User: The target is a DUF559 domain-containing protein from a Hyphomonadaceae bacterium, possibly one domain of a longer chain. Where does my nanobody sit on it?

Target: MRNAKTQKFARSLRNSPTKAETILWKILRNLNIEKVKFRRQHPIPPYITDFAALEIKLIIEVDGATHSTEAELMYDQARTNFLVEKGFEIIRVWNDDIYKNLSGVLEYLASRISELKQTNKQTH

Starting nanobody: QVQLQESGGGLVQAGGSLRLSCAASGSISSDGIMTWYRQAPGKQREWVATMITERYKTYASSVEGRFTLSRDNAKNTVYLQMNSLKPEDTAVYYCNLVDDGDDYWGQGTQVTVSS

The two are predicted to dock like this:
């Protein structure tokens, strides 16, 4: 059965985090890689992002494994296009990876944060 | 269910050292994330250090260079070696494990650093 709204769309309307988002936030707020700060549920109007590091223009989105309607896919595409046009990179992380491979998720994020920090230094 | 037990706390003079242990009942998977927090009286709980993997360890600025994380997989134990201790390091130290979607806490161990 398909939900008329994606998990991301539903979260933006509900203004509350999932269990996986809560787990990831506890660690992201204290990760202290390259002194990059994350903000939770950060608005980039008209959208609300799961986690944003504005200094390096990185967005992290936590996704569930669900089937999406055509409307939900169009909403996600429009949202992605808007954020990319604003200069953000988006990394999507699955709920199951947070539950079952959290160290792998965090190693990947740490590596990407370091790379984006270095790229940011070079372009300035 | 995983149970965590901190040990190694005590009273030490400034400049001294202590080694805290966090032992987990059952298997600590390679995917489990171990974090140390501390809480001084009347203050909010403060992040101290996180072992993401043996290769990736992060520390709060206030302890970097003085505190070191290590792991003994045979004993399911993560250690916090605390060197050059200062009175402001006085707190109850808690370990936290996030494993398989669940969040576990120990009971805490007291560290007191006298001047």
């Amino acid at each position: 059965m398909r939900n008329a709204k994606t998990q991301k769309f539903a979260r933006s309307l509900r203004n509350s985090p999932t269990k996986a988002e809560t787990i990831l936030w506890k660690i992201l707020r204290n990760l202290n890689i390259e002194k990059v700060k994350f903000r939770r549920q950060h608005p980039i109007p008209p959208y609300i992002t799961d986690f944003a590091a504005l200094e390096i223009k990185l967005i992290i989105e936590v996704d569930g494994a669900t089937h999406s309607t055509e409307a939900e896919l169009m909403y996600d595409q429009a949202r992605t296009n808007f954020l990319v046009e604003k200069g953000f990179e988006i990394i999507r992380v699955w709920n199951d990876d947070i539950y079952k491979n959290l160290s792998g998720v965090l190693e990947y994020l740490a590596s990407r944060i370091s790379e984006l920090k270095q790229t940011n230094k070079q372009t300035h | 269910q995983v149970q965590l037990q901190e040990s190694g706390g005590g009273l030490v003079q400034a400049g001294g050292s202590l080694r805290l242990s966090c032992a987990a009942s059952g298997s600590i998977s390679s995917d489990g994330i171990m974090t140390w927090y501390r809480q001084a009286p009347g203050k909010q709980r403060e992040w101290v250090a996180t072992m993401i993997t043996e290769r990736y360890k992060t520390y709060a600025s206030s302890v970097e260079g003085r505190f070191t994380l290590s792991r003994d997989n045979a004993k399911n134990t993560v250690y916090l070696q605390m060197n050059s201790l200062k009175p402001e390091d006085t707190a109850v130290y808690y370990c936290n494990l996030v494993d398989d979607g669940d969040d576990y806490w120990g009971q805490g161990t007291q560290v007191t650093v006298s001047s």

Reply: It covers a mostly helical site. The target's Ile27, Leu31, Leu102 and Leu106 form a hydrophobic patch, bordered by Lys19, Lys26, Asn32 and Glu107. Numbering runs sequentially along each chain, not by an antibody scheme. All structures and binding effects here are a model's predictions, plausible but unmeasured.

User: What happens with aspartate 31 to serine together with threonine 53 to serine?

Reply: In CDR1, Asp31 rests against the target's Asn101 and hydrogen-bonds to Ser103. In CDR2, Thr53 touches and hydrogen-bonds to the target's Glu107. The modelled interface improves, making this candidate the baseline. Ser31 stays against Asn101, bonds to the target's Lys100 backbone and pairs backbone to backbone with Ser103, while Ser53 keeps the Glu107 contacts. Smaller polar groups may fit more closely, though neither substitution can be credited alone.

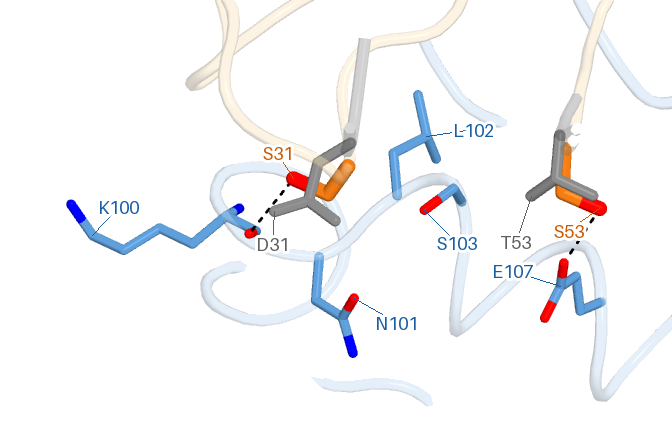
Aspartate 31 to serine and threonine 53 to serine, old side chains gray and new orange, with the target's Lys100, Asn101, Ser103 and Glu107 in blue. Each close-up shows one of several predicted models, with close polar atoms joined by dashes; only those that persist from model to model count as bonds in the text.

User: And tyrosine 56 to arginine?

Reply: This CDR2 tyrosine lies against the target's Ala110. The predicted loss is large. No reliable pose emerges, so I can only infer that a charged side chain suits this small nonpolar surface poorly, even with the target's Glu107 nearby.

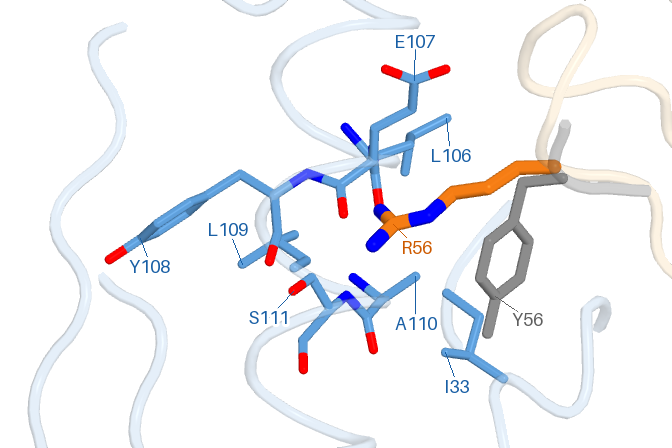
Tyrosine 56 to arginine, overlaid on the baseline pose, near the target's Glu107 and Ala110.

User: What about glycine 101 to methionine?

Reply: Gly101, in CDR3, hydrogen-bonds through its backbone to the target's Lys19 and to the backbone of Tyr99. The modelled interface deteriorates sharply, and the nanobody cannot be placed with confidence. The loop may need glycine's flexibility or lack room for a side chain.

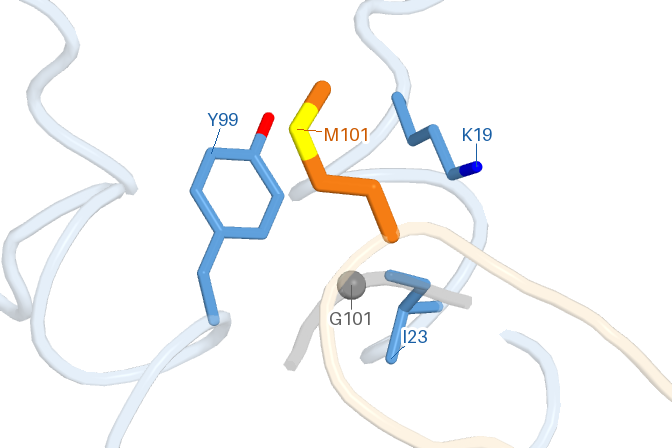
Glycine 101 to methionine beside the target's Lys19, Ile23 and Tyr99.

User: How does serine 53 to leucine fare?

Reply: Ser53 supplies a hydrogen bond to the target's Glu107. This candidate brings a large predicted loss, with no dependable pose. Leucine lacks the hydroxyl that serine and threonine share, and probably crowds a carboxylate with hydrocarbon.

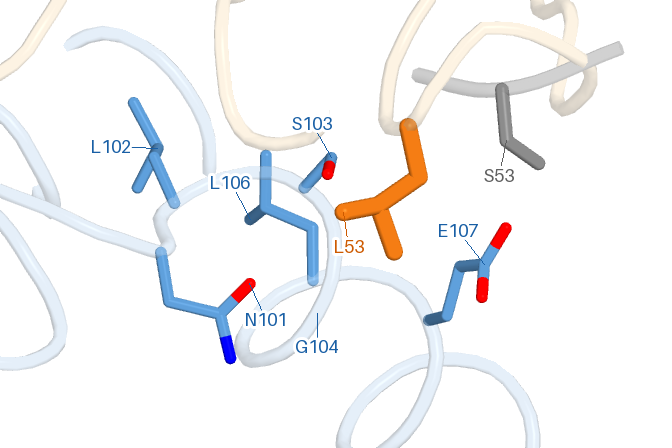
Serine 53 to leucine, superimposed on the baseline pose, near the target's Ser103, Leu106 and Glu107.

User: What does glycine 101 to histidine do?

Reply: It replaces the glycine whose backbone bonds to the target's Lys19 and Tyr99. The modelled interface deteriorates. His101 makes neither bond and only grazes Lys19. The binder's Ser31 loses its backbone bond to Ser103, and Asn96 its bond to Lys26, although Arg55 gains a salt bridge to the target's Glu107. Together with methionine, this suggests that a bulky side chain here unsettles the loop.

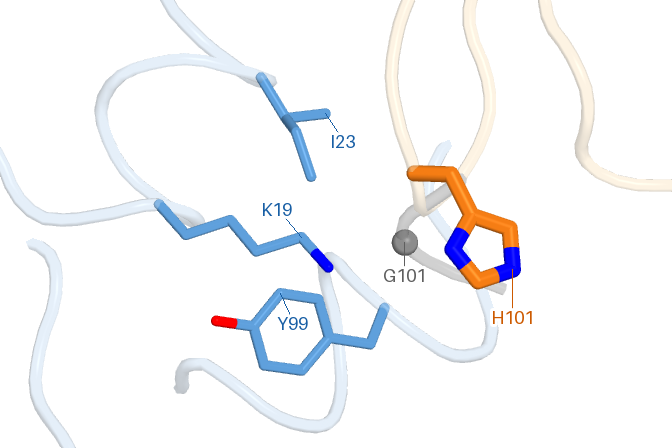
Glycine 101 to histidine with the target's Lys19, Ile23 and Tyr99.

User: Suppose I combine threonine 50 to serine with isoleucine 52 to proline?

Reply: Both are in CDR2. Thr50 has no consistent target contact, while Ile52 leans on the target's Leu31 and Leu106. A large loss is predicted, and the pose becomes uncertain. Proline could distort the backbone and weaken that packing, but the two effects cannot be separated.

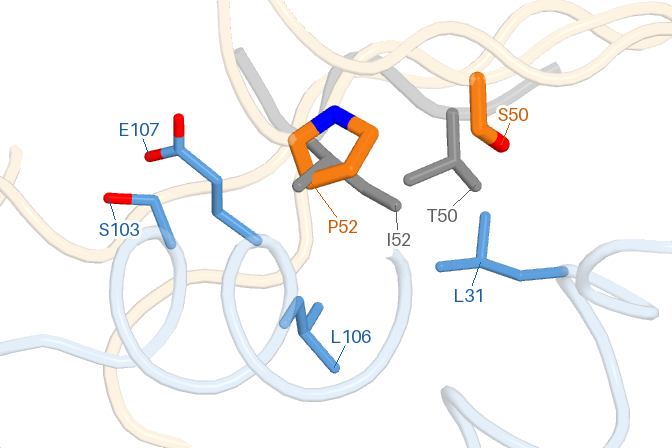
Threonine 50 to serine and isoleucine 52 to proline near the target's Leu31 and Leu106.

User: And threonine 50 to tryptophan?

Reply: Thr50 makes no lasting contact with the target. The result is a predicted loss. Trp50 reaches the target's Ile27 and Leu31, and its neighbours pick up contacts, but the binder's Ser53 loses its hydrogen bond to Glu107. The large ring may shift CDR2, costing more than the added packing returns.

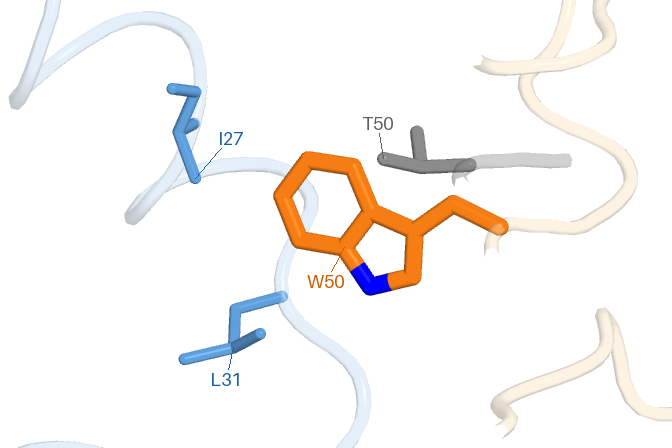
Threonine 50 to tryptophan beside the target's Ile27 and Leu31.

User: What follows from aspartate 100 to arginine?

Reply: This CDR3 aspartate forms a salt bridge with the target's Lys100 and a backbone-to-backbone bond with Tyr99. There is a predicted gain, and the candidate becomes the baseline. Arg100 keeps the backbone bond but gives up the salt bridge, and the binder's Gly101 loses its own bond to Tyr99. Further away, the binder's Thr58 bonds to the target's Leu31 backbone, and Tyr56 reaches Ser111. The nanobody may settle differently, but the local contacts do not explain the gain.

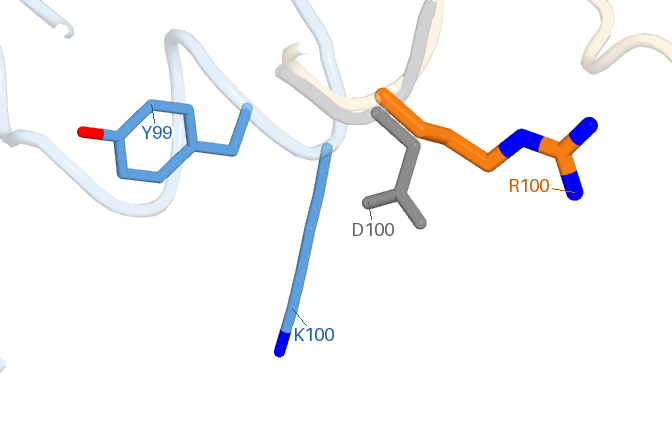
Aspartate 100 to arginine with the target's Tyr99 and Lys100.

User: How about isoleucine 52 to leucine?

Reply: In the baseline, Ile52 sits against the target's Leu106 and Glu107. The modelled interface deteriorates greatly. Leu52 touches Leu31 and Leu106, while the binder's Thr58 loses both its packing and its hydrogen bond with Leu31. The two isomers branch at different carbons, so shape probably matters here beyond hydrophobicity.

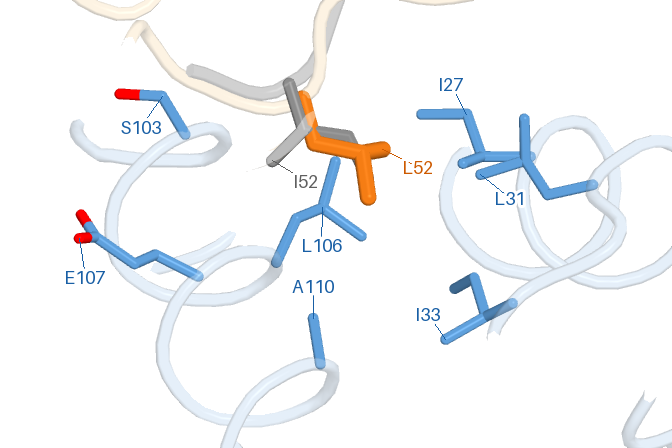
Isoleucine 52 to leucine among the target's Leu31, Leu106 and Glu107.

User: And valine 98 to isoleucine?

Reply: Val98, in CDR3, contacts the target's Leu102. The modelled interface is essentially unchanged, so the baseline keeps valine. Ile98 makes the same contact, while framework Trp47 slips off the target's Asn32. The extra carbon seems tolerated but finds no new partner.

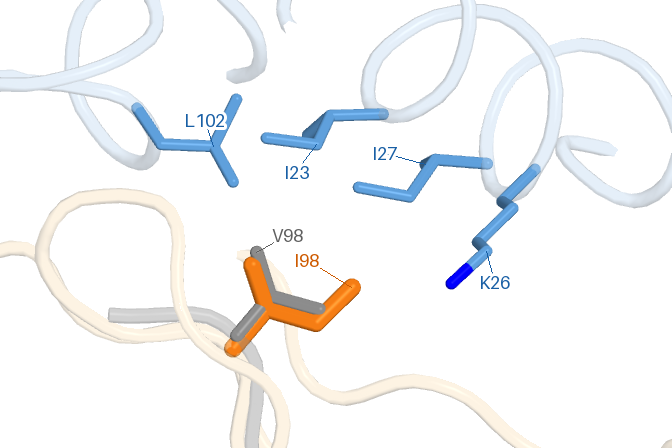
Valine 98 to isoleucine near the target's Ile27 and Leu102.

User: What is the effect of isoleucine 52 to valine?

Reply: Ile52 spans the target's Leu106 and Glu107. Shortening it gives a predicted loss. Val52 retains only Leu106, the binder's Tyr56 leaves Glu107 and Ser111, and Trp47 leaves Asn32. Valine shares isoleucine's branching, perhaps why it costs less than leucine, but apparently lacks the reach.

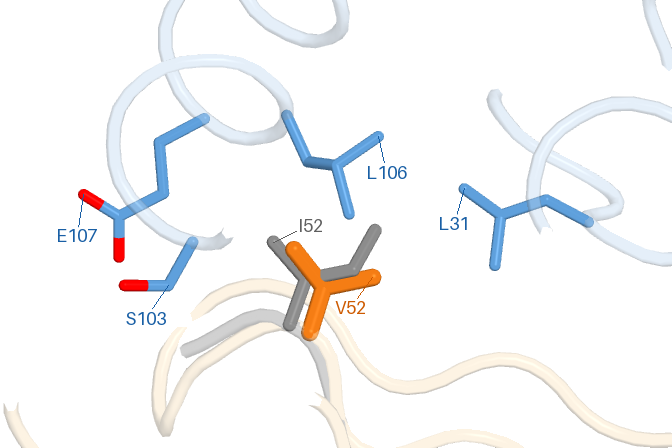
Isoleucine 52 to valine beside the target's Leu106 and Glu107.

User: What about threonine 58 to isoleucine plus arginine 100 to methionine?

Reply: Thr58, in CDR2, touches the target's Leu31 and Ile33 and hydrogen-bonds to the Leu31 backbone. Arg100 bonds by its backbone to the target's Tyr99. With both substitutions, the modelled interface deteriorates. Ile58 keeps the packing without the hydrogen bond, while Met100 keeps its bond and adds contact with the target's Lys100. Losing the hydroxyl is a plausible cause, but either change could be responsible.

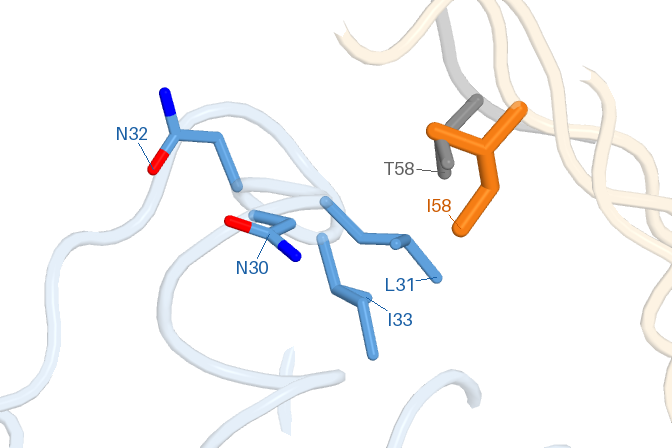
Threonine 58 to isoleucine with the target's Leu31, Asn32 and Ile33.

User: And isoleucine 33 to valine with arginine 100 to lysine?

Reply: The binder's Ile33, in CDR1, nestles among the target's Ile27, Leu102, Ser103 and Leu106, and Arg100 has its backbone bond to Tyr99. The prediction stays about level, and the baseline stands. Val33 keeps all those partners except Ile27, and the new lysine preserves the backbone bond. Both substitutions retain the original chemistry, which may be why little changes.

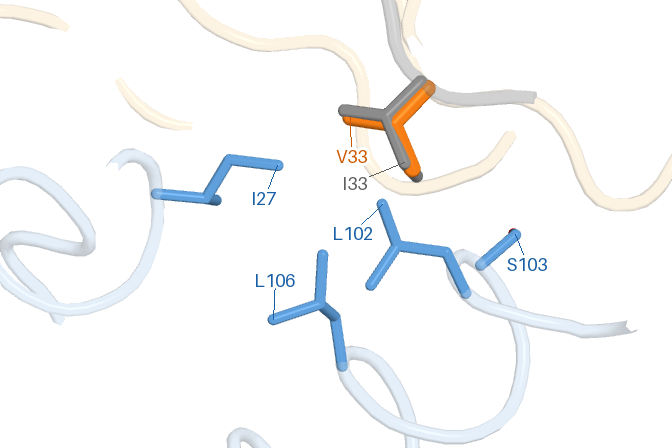
Isoleucine 33 to valine among the target's Ile27, Leu102, Ser103 and Leu106.

User: What does isoleucine 33 to alanine give?

Reply: The binder's Ile33 covers the target's Ile27, Leu102, Ser103 and Leu106. This candidate shows a predicted loss. Ala33 reaches only Leu102, and the binder's Ser31 trades its Asn101 hydrogen bond for backbone bonds to Leu102 and Ser103. A lone methyl group probably leaves the hydrophobic patch underfilled.

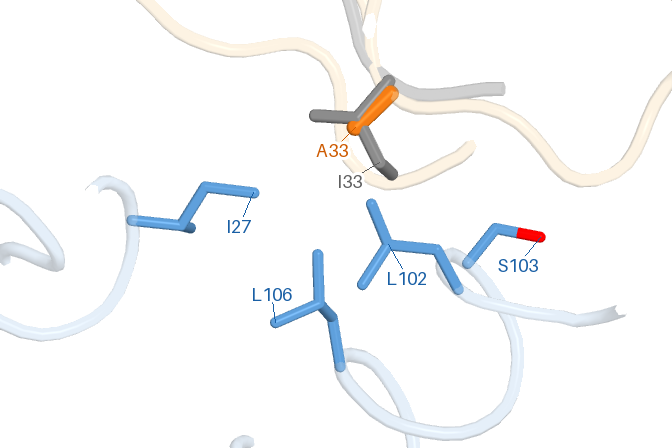
Isoleucine 33 to alanine facing the target's Ile27, Leu102 and Leu106.

User: And isoleucine 33 to valine by itself?

Reply: The starting point is the same isoleucine on the target's Ile27, Leu102, Ser103 and Leu106. The modelled interface holds steady, so isoleucine remains in the baseline. Here Val33 keeps all four partners, suggesting that valine is large enough to cover the patch where alanine is not.

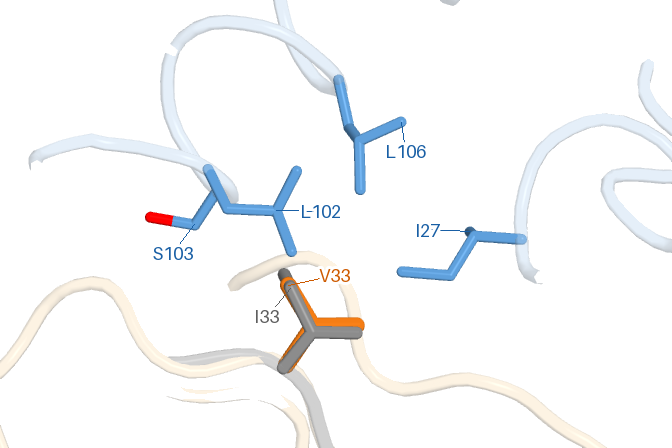
Isoleucine 33 to valine alone, with the target's Ile27, Leu102, Ser103 and Leu106.

User: How does tyrosine 56 to leucine fare?

Reply: Tyr56 now lies along the target's Glu107, Ala110 and Ser111. The modelled interface improves, and this becomes the baseline. Leu56 keeps Glu107 and Ala110 but leaves Ser111, and the binder's Ile52 gains contact with the target's Ser103. Considering arginine too, this helix face seems to prefer an uncharged hydrophobic partner, and compact leucine may seat better than a ring.

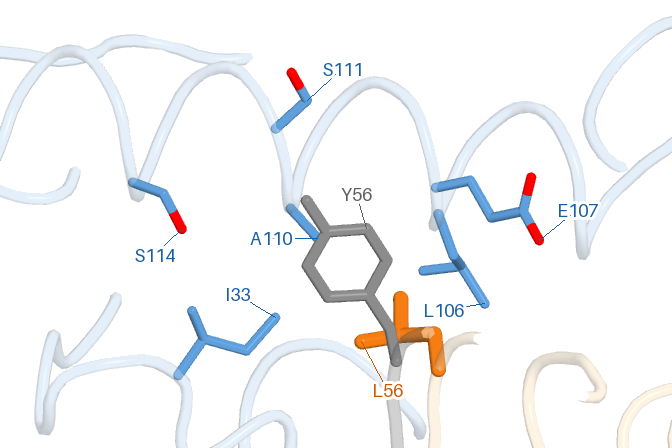
Tyrosine 56 to leucine beside the target's Glu107, Ala110 and Ser111.

User: Which design comes out best overall?

Reply: The current baseline, which carries aspartate 31 to serine, threonine 53 to serine, tyrosine 56 to leucine and aspartate 100 to arginine. It shows a large predicted gain over the start, though confidence in its modelled interface is only moderate.

Final nanobody: QVQLQESGGGLVQAGGSLRLSCAASGSISSSGIMTWYRQAPGKQREWVATMISERLKTYASSVEGRFTLSRDNAKNTVYLQMNSLKPEDTAVYYCNLVDRGDDYWGQGTQVTVSS

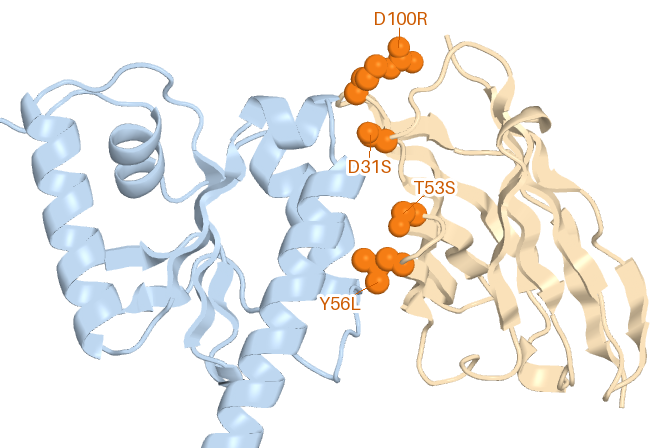
The whole final complex, target pale blue and binder pale orange, with side chains that differ from the start as orange spheres.

User: So what does this target want from a binder?

Reply: The predictions favor well-fitted aliphatic side chains over the target's Leu102, Leu106 and Ala110: isoleucine or valine at binder positions 33 and 98, isoleucine specifically at 52, and leucine at 56.

Around that core, they favor a small hydroxyl at binder position 53 for the target's Glu107, and glycine at 101, whose backbone meets Lys19. Serine at 31 and threonine at 58 also fit, though neither is varied alone. Arginine, or apparently lysine, is preferred to aspartate at 100. The binder's Arg55 pairs with Glu107, Asn96 and Asp103 engage Lys26, and Trp47 and Tyr59 meet Asn32, but these positions are untested.

The predictions argue against bulk at binder positions 50, 53 and 101, arginine at 56, alanine at 33, and reshaping the side chain at 52.